# Tuning a minibinder against GreA

The target is transcription elongation factor GreA.

Target sequence: MASSIINKFPMTREGFENMQAELEKLKEEKPSVIQAISDARDQGDLSENAEYHAARERLGFIEGRIMEIESKLSHAEVIEVKNLSGDSVIFGATVTLRMLSDNNGEVEYVYKVVGEYEADVSKQLISTSSPLGSALIGKKVGEYVEVTVPNGEKLYKIVKIEFK

Starting binder sequence: SSELAKEIRRKVLKEKYNELLNKAVYITDPEEFREEAREILRLILENKDDPELVEELLELMRNVLPQYIDEEEFEEVLAEVEEEFEQ

Predicted structure:
């Protein structure tokens, strides 16, 4: 009963589609990686062949990632962010922040708040469970947010909230 | 082929880098964070024979890290790791 309710995790429509596309690309890549293993084997000494070891490692990643994606897609509750609205940071919000420790205070950071399944800081996608994401949930434009980081605390001002 | 092998090595490095970077942003302990940052930088600098990739990954790291440590501390860690690779 409780486990069936907890087994669904929110994912944006875009995140779901991107994950499906990644799954297809991984399945398409797999034969070429297998070929690279075979080609490296034909070159001789496998124990010292960096190309062979890289291809084996990539194959392991591909196989593991395929399983992970299939599991995540099967447990995803897809949410259309464009249908969301409100004045507070919730799942799917794109938040513009200004960090107050910046010398000139003009640098803005833009993050989309998402679930753990699609979080990727290199793409400015932060999880609702991350230090920054959890501190943002429920806040409104003009509010200040304090986040604990390795070298102390960072203070942000929320400048804008969008659903896009 | 040699071009395919190079492409695979770049993909392996980028996936490892991304996993470590996304783990690092959850760390709040200073010593643990510095050690994770060193691990990421070692991963990058082990691939000095691909300078375009190294520059790409360092730039990405610089875009993320100011939210988590100050720039002076990051440059200090980078210099420490760079000394390891000047042998």
């Amino acid at each position: 009963m409780a486990s069936s309710i907890i087994n669904k995790f929110p994912m944006t429509r875009e995140g779901f589609e991107n994950m499906q596309a990644e799954l297809e690309k991984l399945k398409e890549e797999k034969p070429s990686v297998i070929q690279a293993i075979s080609d490296a084997r034909d070159q001789g000494d496998l124990s010292e062949n960096a190309e062979y070891h890289a291809a084996r490692e990539r194959l392991g990643f591909i196989e593991g990632r395929i399983m992970e994606i299939e599991s995540k897609l099967s447990h995803a509750e897809v949410i259309e962010v464009k249908n969301l609205s409100g004045d507070s940071v919730i799942f799917g919000a794109t938040v513009t922040l200004r960090m107050l420790s910046d010398n000139n205070g003009e640098v803005e950071y833009v993050y989309k708040v998402v679930g753990e399944y699609e979080a990727d800081v290199s793409k400015q996608l932060i999880s609702t469970s991350s230090p920054l994401g959890s501190a943002l949930i429920g806040k409104k434009v003009g509010e200040y947010v304090e986040v604990t980081v390795p070298n102390g605390e960072k203070l942000y001002k929320i400048v804008k909230i969008e659903f896009k | 082929s040699s071009e395919l092998a190079k492409e695979i090595r770049r993909k392996v490095l980028k996936e490892k880098y991304n996993e470590l970077l996304n783990k690092a942003v959850y760390i709040t302990d200073p010593e643990e964070f510095r050690e994770e940052a060193r691990e990421i930088l070692r991963l990058i600098l082990e691939n000095k024979d691909d300078p375009e990739l190294v520059e790409e990954l360092l730039e990405l790291m610089r875009n993320v890290l100011p939210q988590y440590i100050d720039e002076e501390e990051f440059e200090e860690v980078l210099a420490e790791v760079e000394e390891e690779f000047e042998q």

All structures and binding changes here are computed predictions, not measurements.

## The binder's first helix and the loop after its third

The first mutant combines E15->A and L21->F, both in the binder's first helix, and is predicted to underperform the starting design. A15 still rests against target F61, as the glutamate did, but F21 only grazes target V121, where the leucine made solid contact. Elsewhere, binder D70 gains a hydrogen bond to target N151, and binder K11 stops packing against target E29. A rigid ring may fit the small valine less well than leucine does, although either substitution could be responsible. The starting design remains the incumbent, meaning the best design so far.

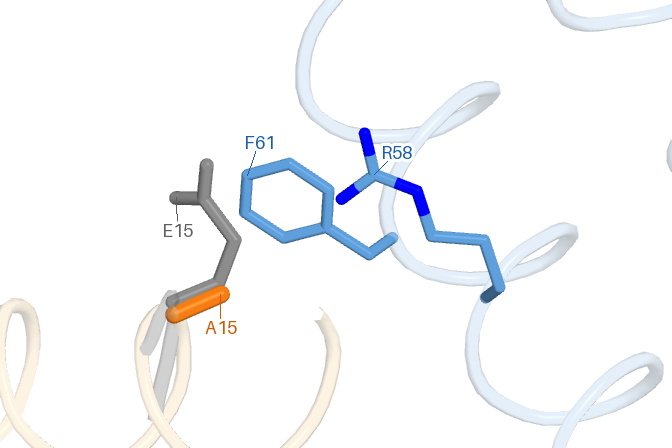
Binder E15->A beside target R58 and F61, with the old side chain in gray, the new one in orange and the target's residues in blue. Throughout, dashed lines are the polar contacts of just the one model drawn; the text goes by what most predictions agree on, which may be fewer bonds.

Once I69->V is introduced in the loop after the binder's third helix, the modelled interaction persists essentially unaltered. The isoleucine only brushes target P150 and N151, whereas the shorter valine settles onto P150. Binder Q67 adds a backbone hydrogen bond to target Y156, while binder K11 loses its packing on target E29. These shifts bring no net advantage, so I69 stays.

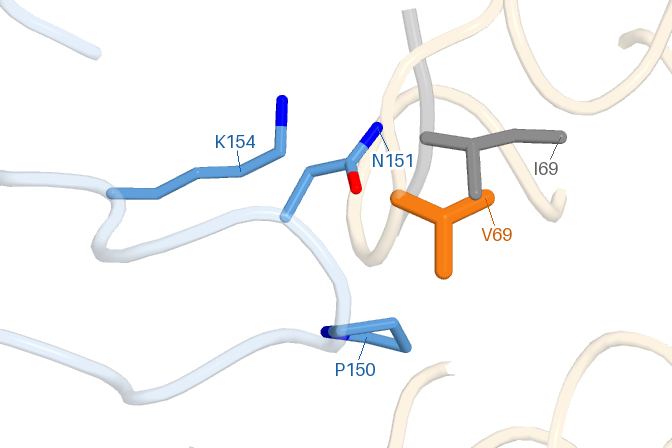
Binder I69->V with target P150, N151 and K154.

L21->I, back in the first helix, is expected to make the binder neither tighter nor looser than the incumbent. Both isomers lie against target V121, which suggests that either aliphatic shape serves here. Binder K11 again loses its packing on target E29, so that loss alone is an unlikely explanation for the first mutant's decline. The substitution is not kept.

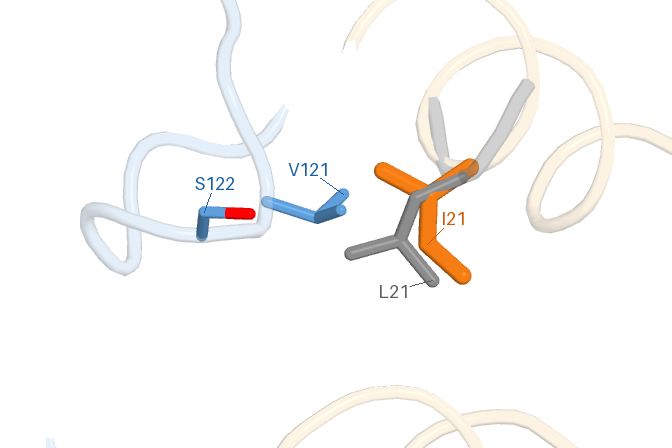
Binder L21->I next to target V121 and S122.

In the binder's loop, Q67->E is computed to be an affinity-reducing change. The glutamine leans on target Y109 and hydrogen-bonds to target Y111. The glutamate does both and also packs against Y111, while binder Y26 gains a hydrogen bond to target S127, so the contacts don't explain the decline. One possibility is that a carboxylate pays more than a neutral amide for shedding water beside these aromatic rings. The incumbent keeps Q67.

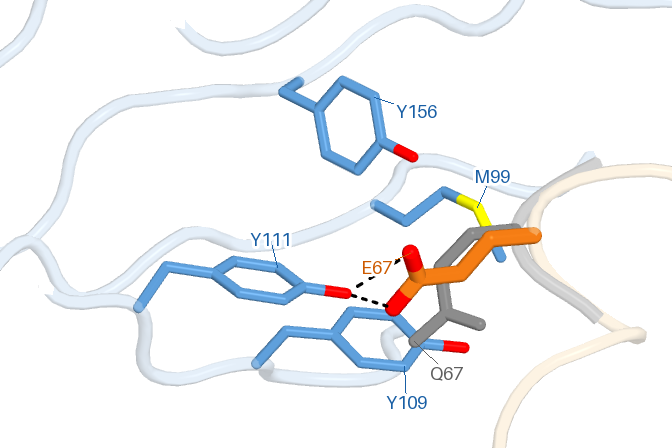
Binder Q67->E among target M99, Y109, Y111 and Y156.

With R9->K in the first helix and Y68->T in the loop, the binder's predicted association with the target seems to hold. R9 only skims target A50 and A54, and the lysine makes no lasting contact. Y68 lightly touches target V121, V149, P150, N151 and K154, and the threonine stays just within reach of V149, P150 and K154. Neither original side chain is firmly engaged, which probably explains the tolerance. Neither substitution is carried forward.

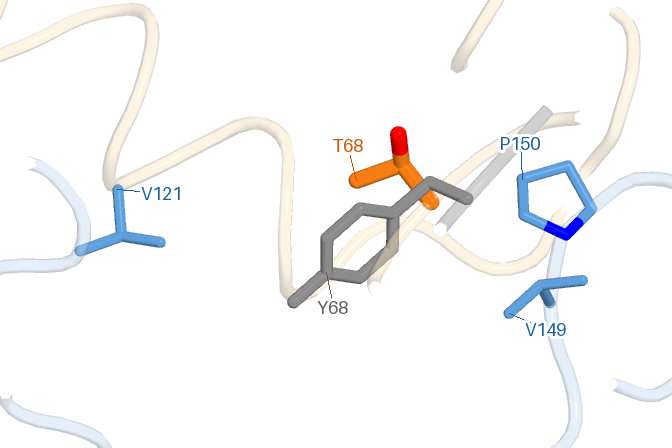
Binder Y68->T near target V121, V149 and P150.

## The target's helical face and its D120 loop

Pairing I8->V with E15->Q in the first helix makes for a worse binder in the prediction. V8 still contacts target A54 and R58, and Q15 still contacts target F61. The binder even adds contacts, with R9 on target A54, I69 on target P150 and a hydrogen bond from Y26 to target S127. None of that accounts for the result. Valine may fill the space against the target helix less completely than isoleucine, but its effect can't be separated from the glutamine's. The pair is dropped.

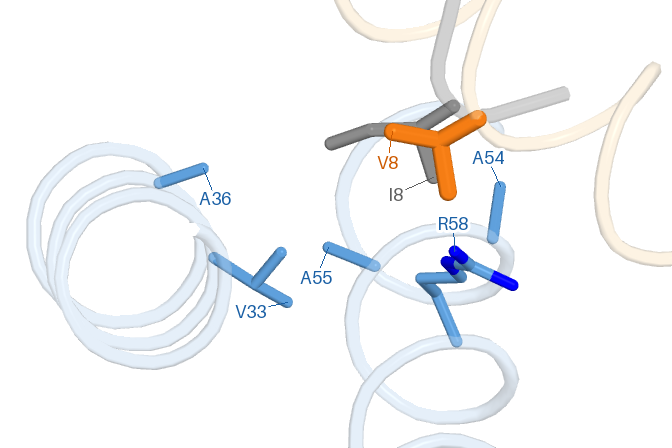
Binder I8->V with target V33, A36, A54, A55 and R58.

The binder bearing E15->W and N22->D, both in the first helix, is predicted to underperform the incumbent by a wide margin. In the incumbent, E15 lies against target F61, while N22 packs against target D120 and hydrogen-bonds both to it and to the backbone of target V121. The mutant can't be placed reliably on the target, so its contacts are unknown. Chemically, aspartate lacks asparagine's amide donor and would put a negative charge beside target D120, while tryptophan could crowd target F61. Either or both may be at work, and the incumbent stands.

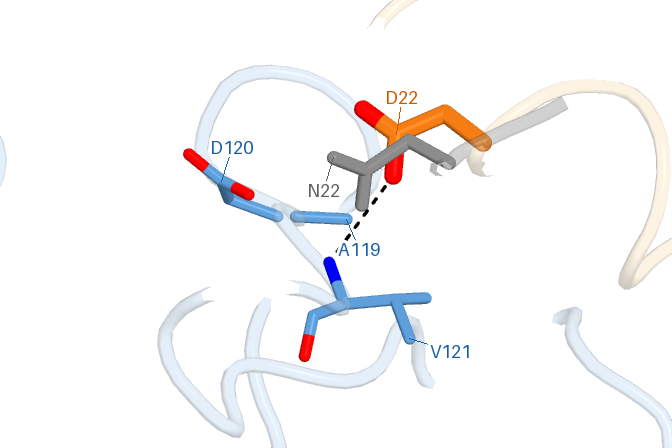
Binder N22->D beside target A119, D120 and V121.

Once K11->E and E73->K are introduced, in the binder's first and fourth helices, the modelled interaction weakens. K11 forms a salt bridge with target E29 and packs against both E29 and target R58, despite sharing the arginine's positive charge. E11 holds no stable contact at all. K73, meanwhile, packs against target N151, which the original glutamate hardly reaches. The lost salt bridge is the natural suspect, though this mutant doesn't isolate it, and the nearby arginine does not become a replacement partner. Both substitutions are discarded.

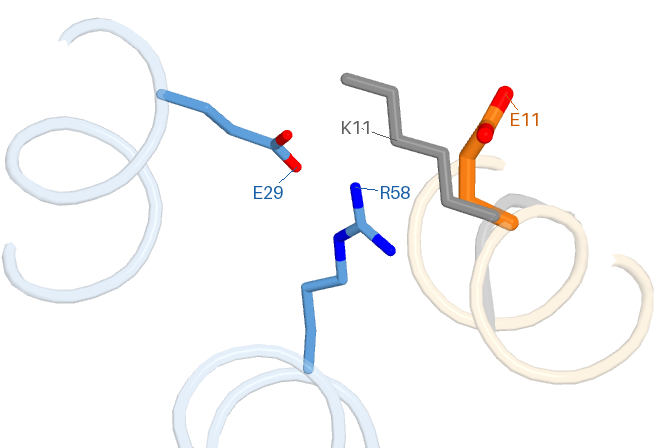
Binder K11->E with target E29 and R58.

K11->Y together with K16->R, both in the first helix, is expected to make the binder looser than the incumbent. The tyrosine hydrogen-bonds to target R58 and packs against target R58 and F61, but gives up the salt bridge to target E29. R16 keeps its positive charge yet loses the lysine's salt bridge to target E57 and finds no steady partner. Binder A5 and V12 also come away from target E51 and R58, respectively, while binder Y26 gains a hydrogen bond to target S127. The new contacts apparently can't make up for the lost ones, and both lysines stay.

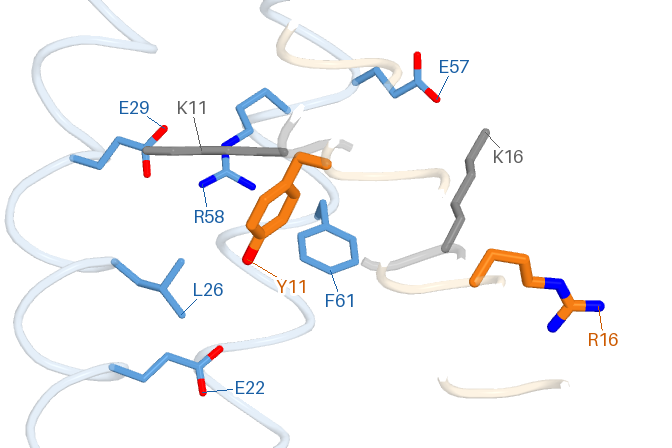
Binder K11->Y and K16->R with target E29, E57, R58 and F61.

The combination of E15->T in the binder's first helix and N63->R in its third is computed to be an affinity-enhancing change. T15 preserves the packing on target F61 and adds a hydrogen bond to target R58. Nearer the N terminus, binder L4 now reaches target A36 and binder I8 reaches target V33. Position 63 has no persistent target contact as either asparagine or arginine. The contacts therefore point toward the threonine, whose compact side chain may let the helix sit closer, but an indirect contribution from R63 can't be excluded. This mutant becomes the incumbent, with both substitutions carried forward.

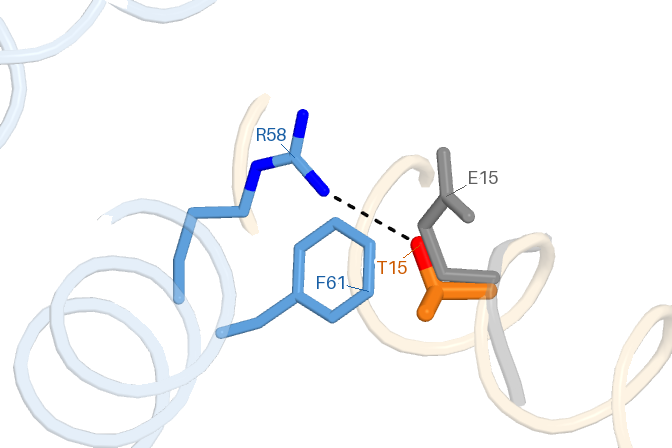
Binder E15->T beside target R58 and F61.

## The target's strand tyrosines and nearby loops

With P66->K at the end of the third helix and Q67->R just after it, the binder's predicted association seems to hold. P66 makes only glancing contact with target M99 and K154, and the lysine engages nothing consistently. R67 reproduces what the glutamine does in the incumbent, packing against target Y109 and Y111 and hydrogen-bonding to Y111. The similar contacts fit the similar outcome, and the pair is not adopted.

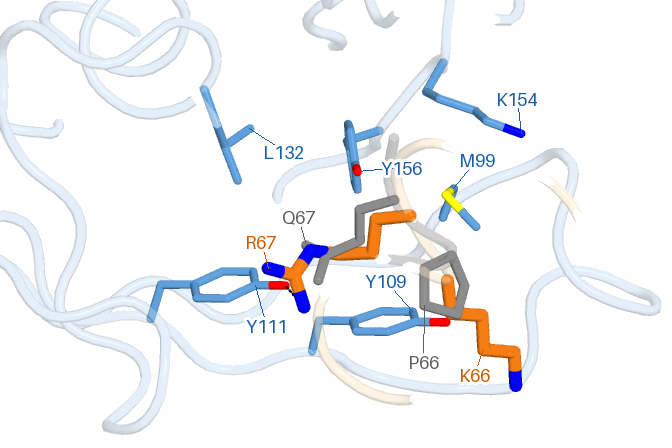
Binder P66->K and Q67->R with target M99, Y109, Y111 and K154.

Q67->P, at the same loop position, makes for a better binder in the prediction. Proline gives up the glutamine's hydrogen bond and packing with target Y111 and lies against target Y109 and Y156. The neighbouring binder P66 also comes onto target Y109. Proline rings pack well on aromatic faces, and their restricted backbone may help hold the loop in a suitable shape. Given that glutamate and arginine both keep the hydrogen bond without any gain, uncharged packing and loop geometry seem to matter more here. P67 joins the incumbent.

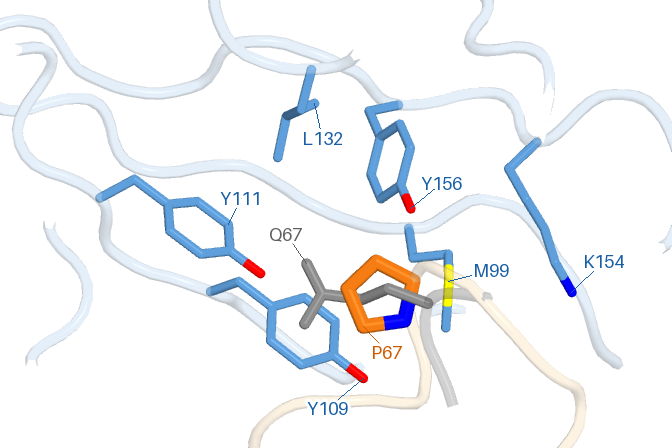
Binder Q67->P among target Y109, Y111 and Y156.

The binder bearing Y26->M, near the end of the first helix, is predicted to perform like the incumbent. The tyrosine covers target S130 and P131, whereas methionine retains only S130. The mutant also lacks the incumbent's salt bridge from binder R9 to target E51 and the contact of binder P66 with target Y109. These losses have little apparent cost, which suggests that none is essential. Y26 stays.

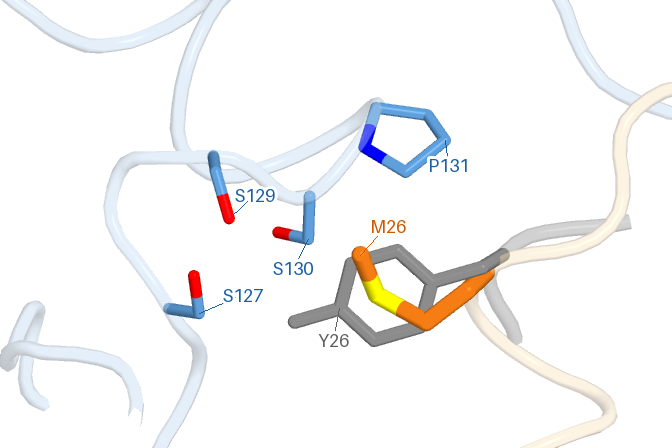
Binder Y26->M near target S127, S129, S130 and P131.

Once T28->S is introduced in the loop after the binder's first helix, the modelled interaction remains about as strong. The threonine sits at the fringe of target T148, V149 and P150, and the serine only brushes the latter two. Binder P66 again slips off target Y109. Removing a methyl group from such a peripheral site seems to matter little, and the incumbent is unchanged.

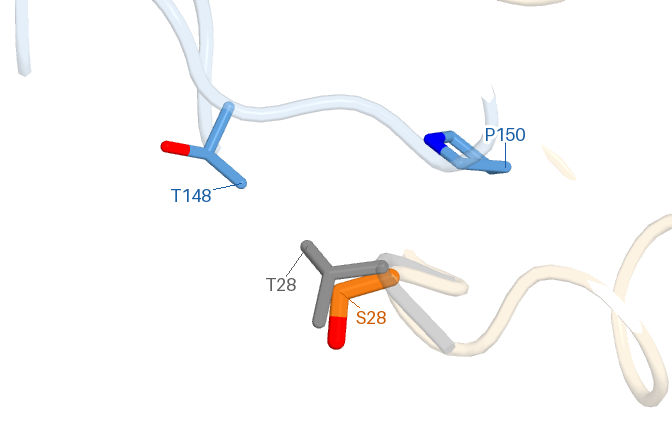
Binder T28->S with target T148 and P150.

## Around target E29, R58 and P150

K11->Y, this time alone, is expected to make the binder much looser than the incumbent. The tyrosine still packs against target R58 but loses both the salt bridge and the packing with target E29. Along the same helix, binder I8 comes off target V33 and A55, and binder R9 loses its salt bridge to target E51, although binder N22 gains packing on target V121. Every replacement tried at position 11 removes the charge pair with target E29 and belongs to a poorer mutant. A reasonable inference is that the lysine helps anchor this stretch of helix, and it stays.

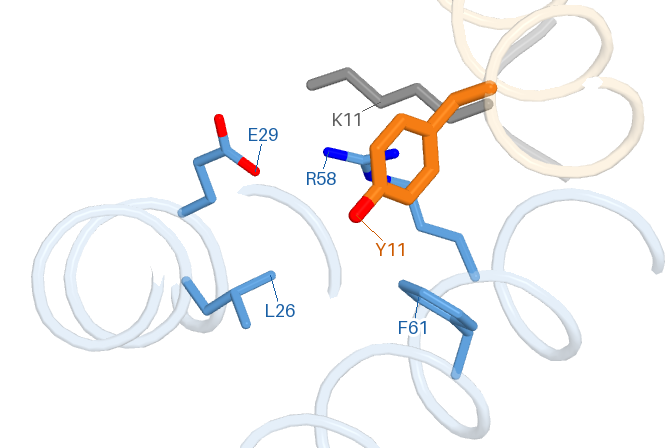
Binder K11->Y with target L26, E29, R58 and F61.

The pairing of I8->W in the binder's first helix with P30->W in its second is computed to be an affinity-enhancing change. W8 keeps the isoleucine's contacts with target V33, A54, A55 and R58, extends to target A36 and hydrogen-bonds to target E29. An indole plausibly suits this site because the alanines leave room for a broad ring and its NH can donate to the glutamate. W30 lies against target P150, as the proline did, but offers an aromatic face.

Binder V12 and K16 also gain packing on target F61. In exchange, the binder loses the R9 salt bridge to target E51, the T15 hydrogen bond to target R58 and the K11 packing on target E29, though the K11 salt bridge survives. Position 8 shows the larger change in contacts, but neither tryptophan is tested alone. Both are carried forward.

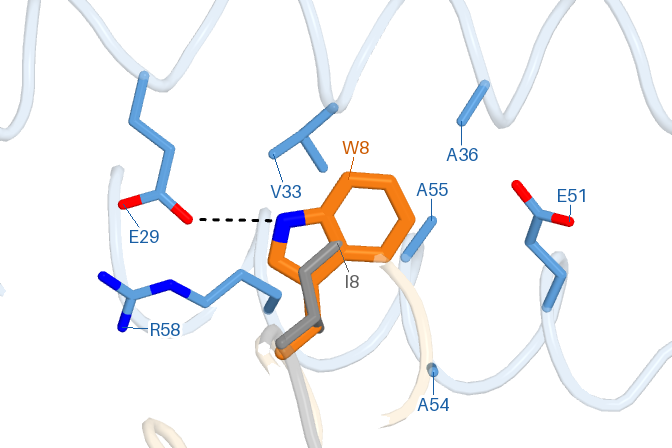
Binder I8->W among target E29, V33, A36, A54, A55 and R58.

## The whole interface

The best design overall carries I8->W, E15->T, P30->W, N63->R and Q67->P. It is predicted to bind far better than the starting design, and its interface is modelled with confidence.

Final binder sequence: SSELAKEWRRKVLKTKYNELLNKAVYITDWEEFREEAREILRLILENKDDPELVEELLELMRRVLPPYIDEEEFEEVLAEVEEEFEQ

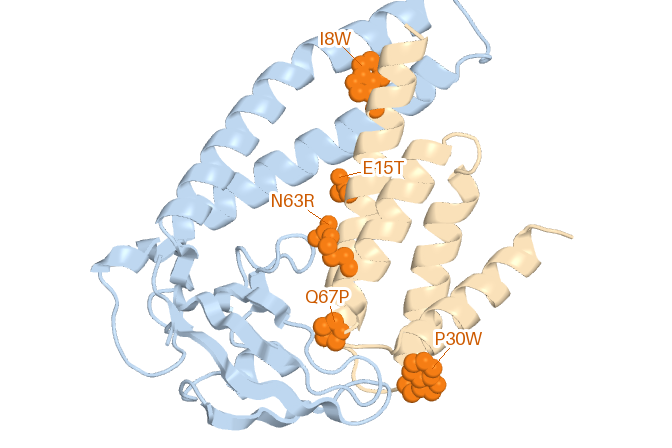
The final complex, with the target in pale blue, the binder in pale orange and the side chains that differ from the start as orange spheres.

On the target's helical face, the predictions favor a large aromatic with a hydrogen-bond donor at binder position 8, covering the patch around target V33 and A54. They also favor lysine at 11 to pair with target E29, and a compact threonine at 15 against target F61. Binder V12 adds hydrophobic packing, and binder K16 pairs with target E57. The case for K11 rests on a single substitution, whereas W8 and T15 each arrive with a partner.

At the target's D120 loop, the best design keeps binder N18 and N22 as hydrogen-bonding amides and surrounds target V121 with the aliphatic binder residues L21, V25 and V64. Isoleucine also serves at 21. Target P150 meets the aromatic rings of binder W30 and F33, and target Y109 is best matched by proline at binder position 67. Nearby, the acidic binder residues D70 and E73 engage target K154 and N151, respectively. Binder positions 9, 26, 28, 66, 68 and 69 tolerate the substitutions tried.

The predictions argue most directly against trading binder K11 for tyrosine or placing glutamate at 67. With less certainty, because these come from paired substitutions, they also disfavor valine at 8, glutamate at 11, alanine, glutamine or tryptophan at 15, arginine at 16, phenylalanine at 21 and aspartate at 22. Overall, they favor fuller, well-fitted packing on the target's nonpolar patches while the salt bridges to target E29 and E57 and the hydrogen bonds to its D120 loop stay intact.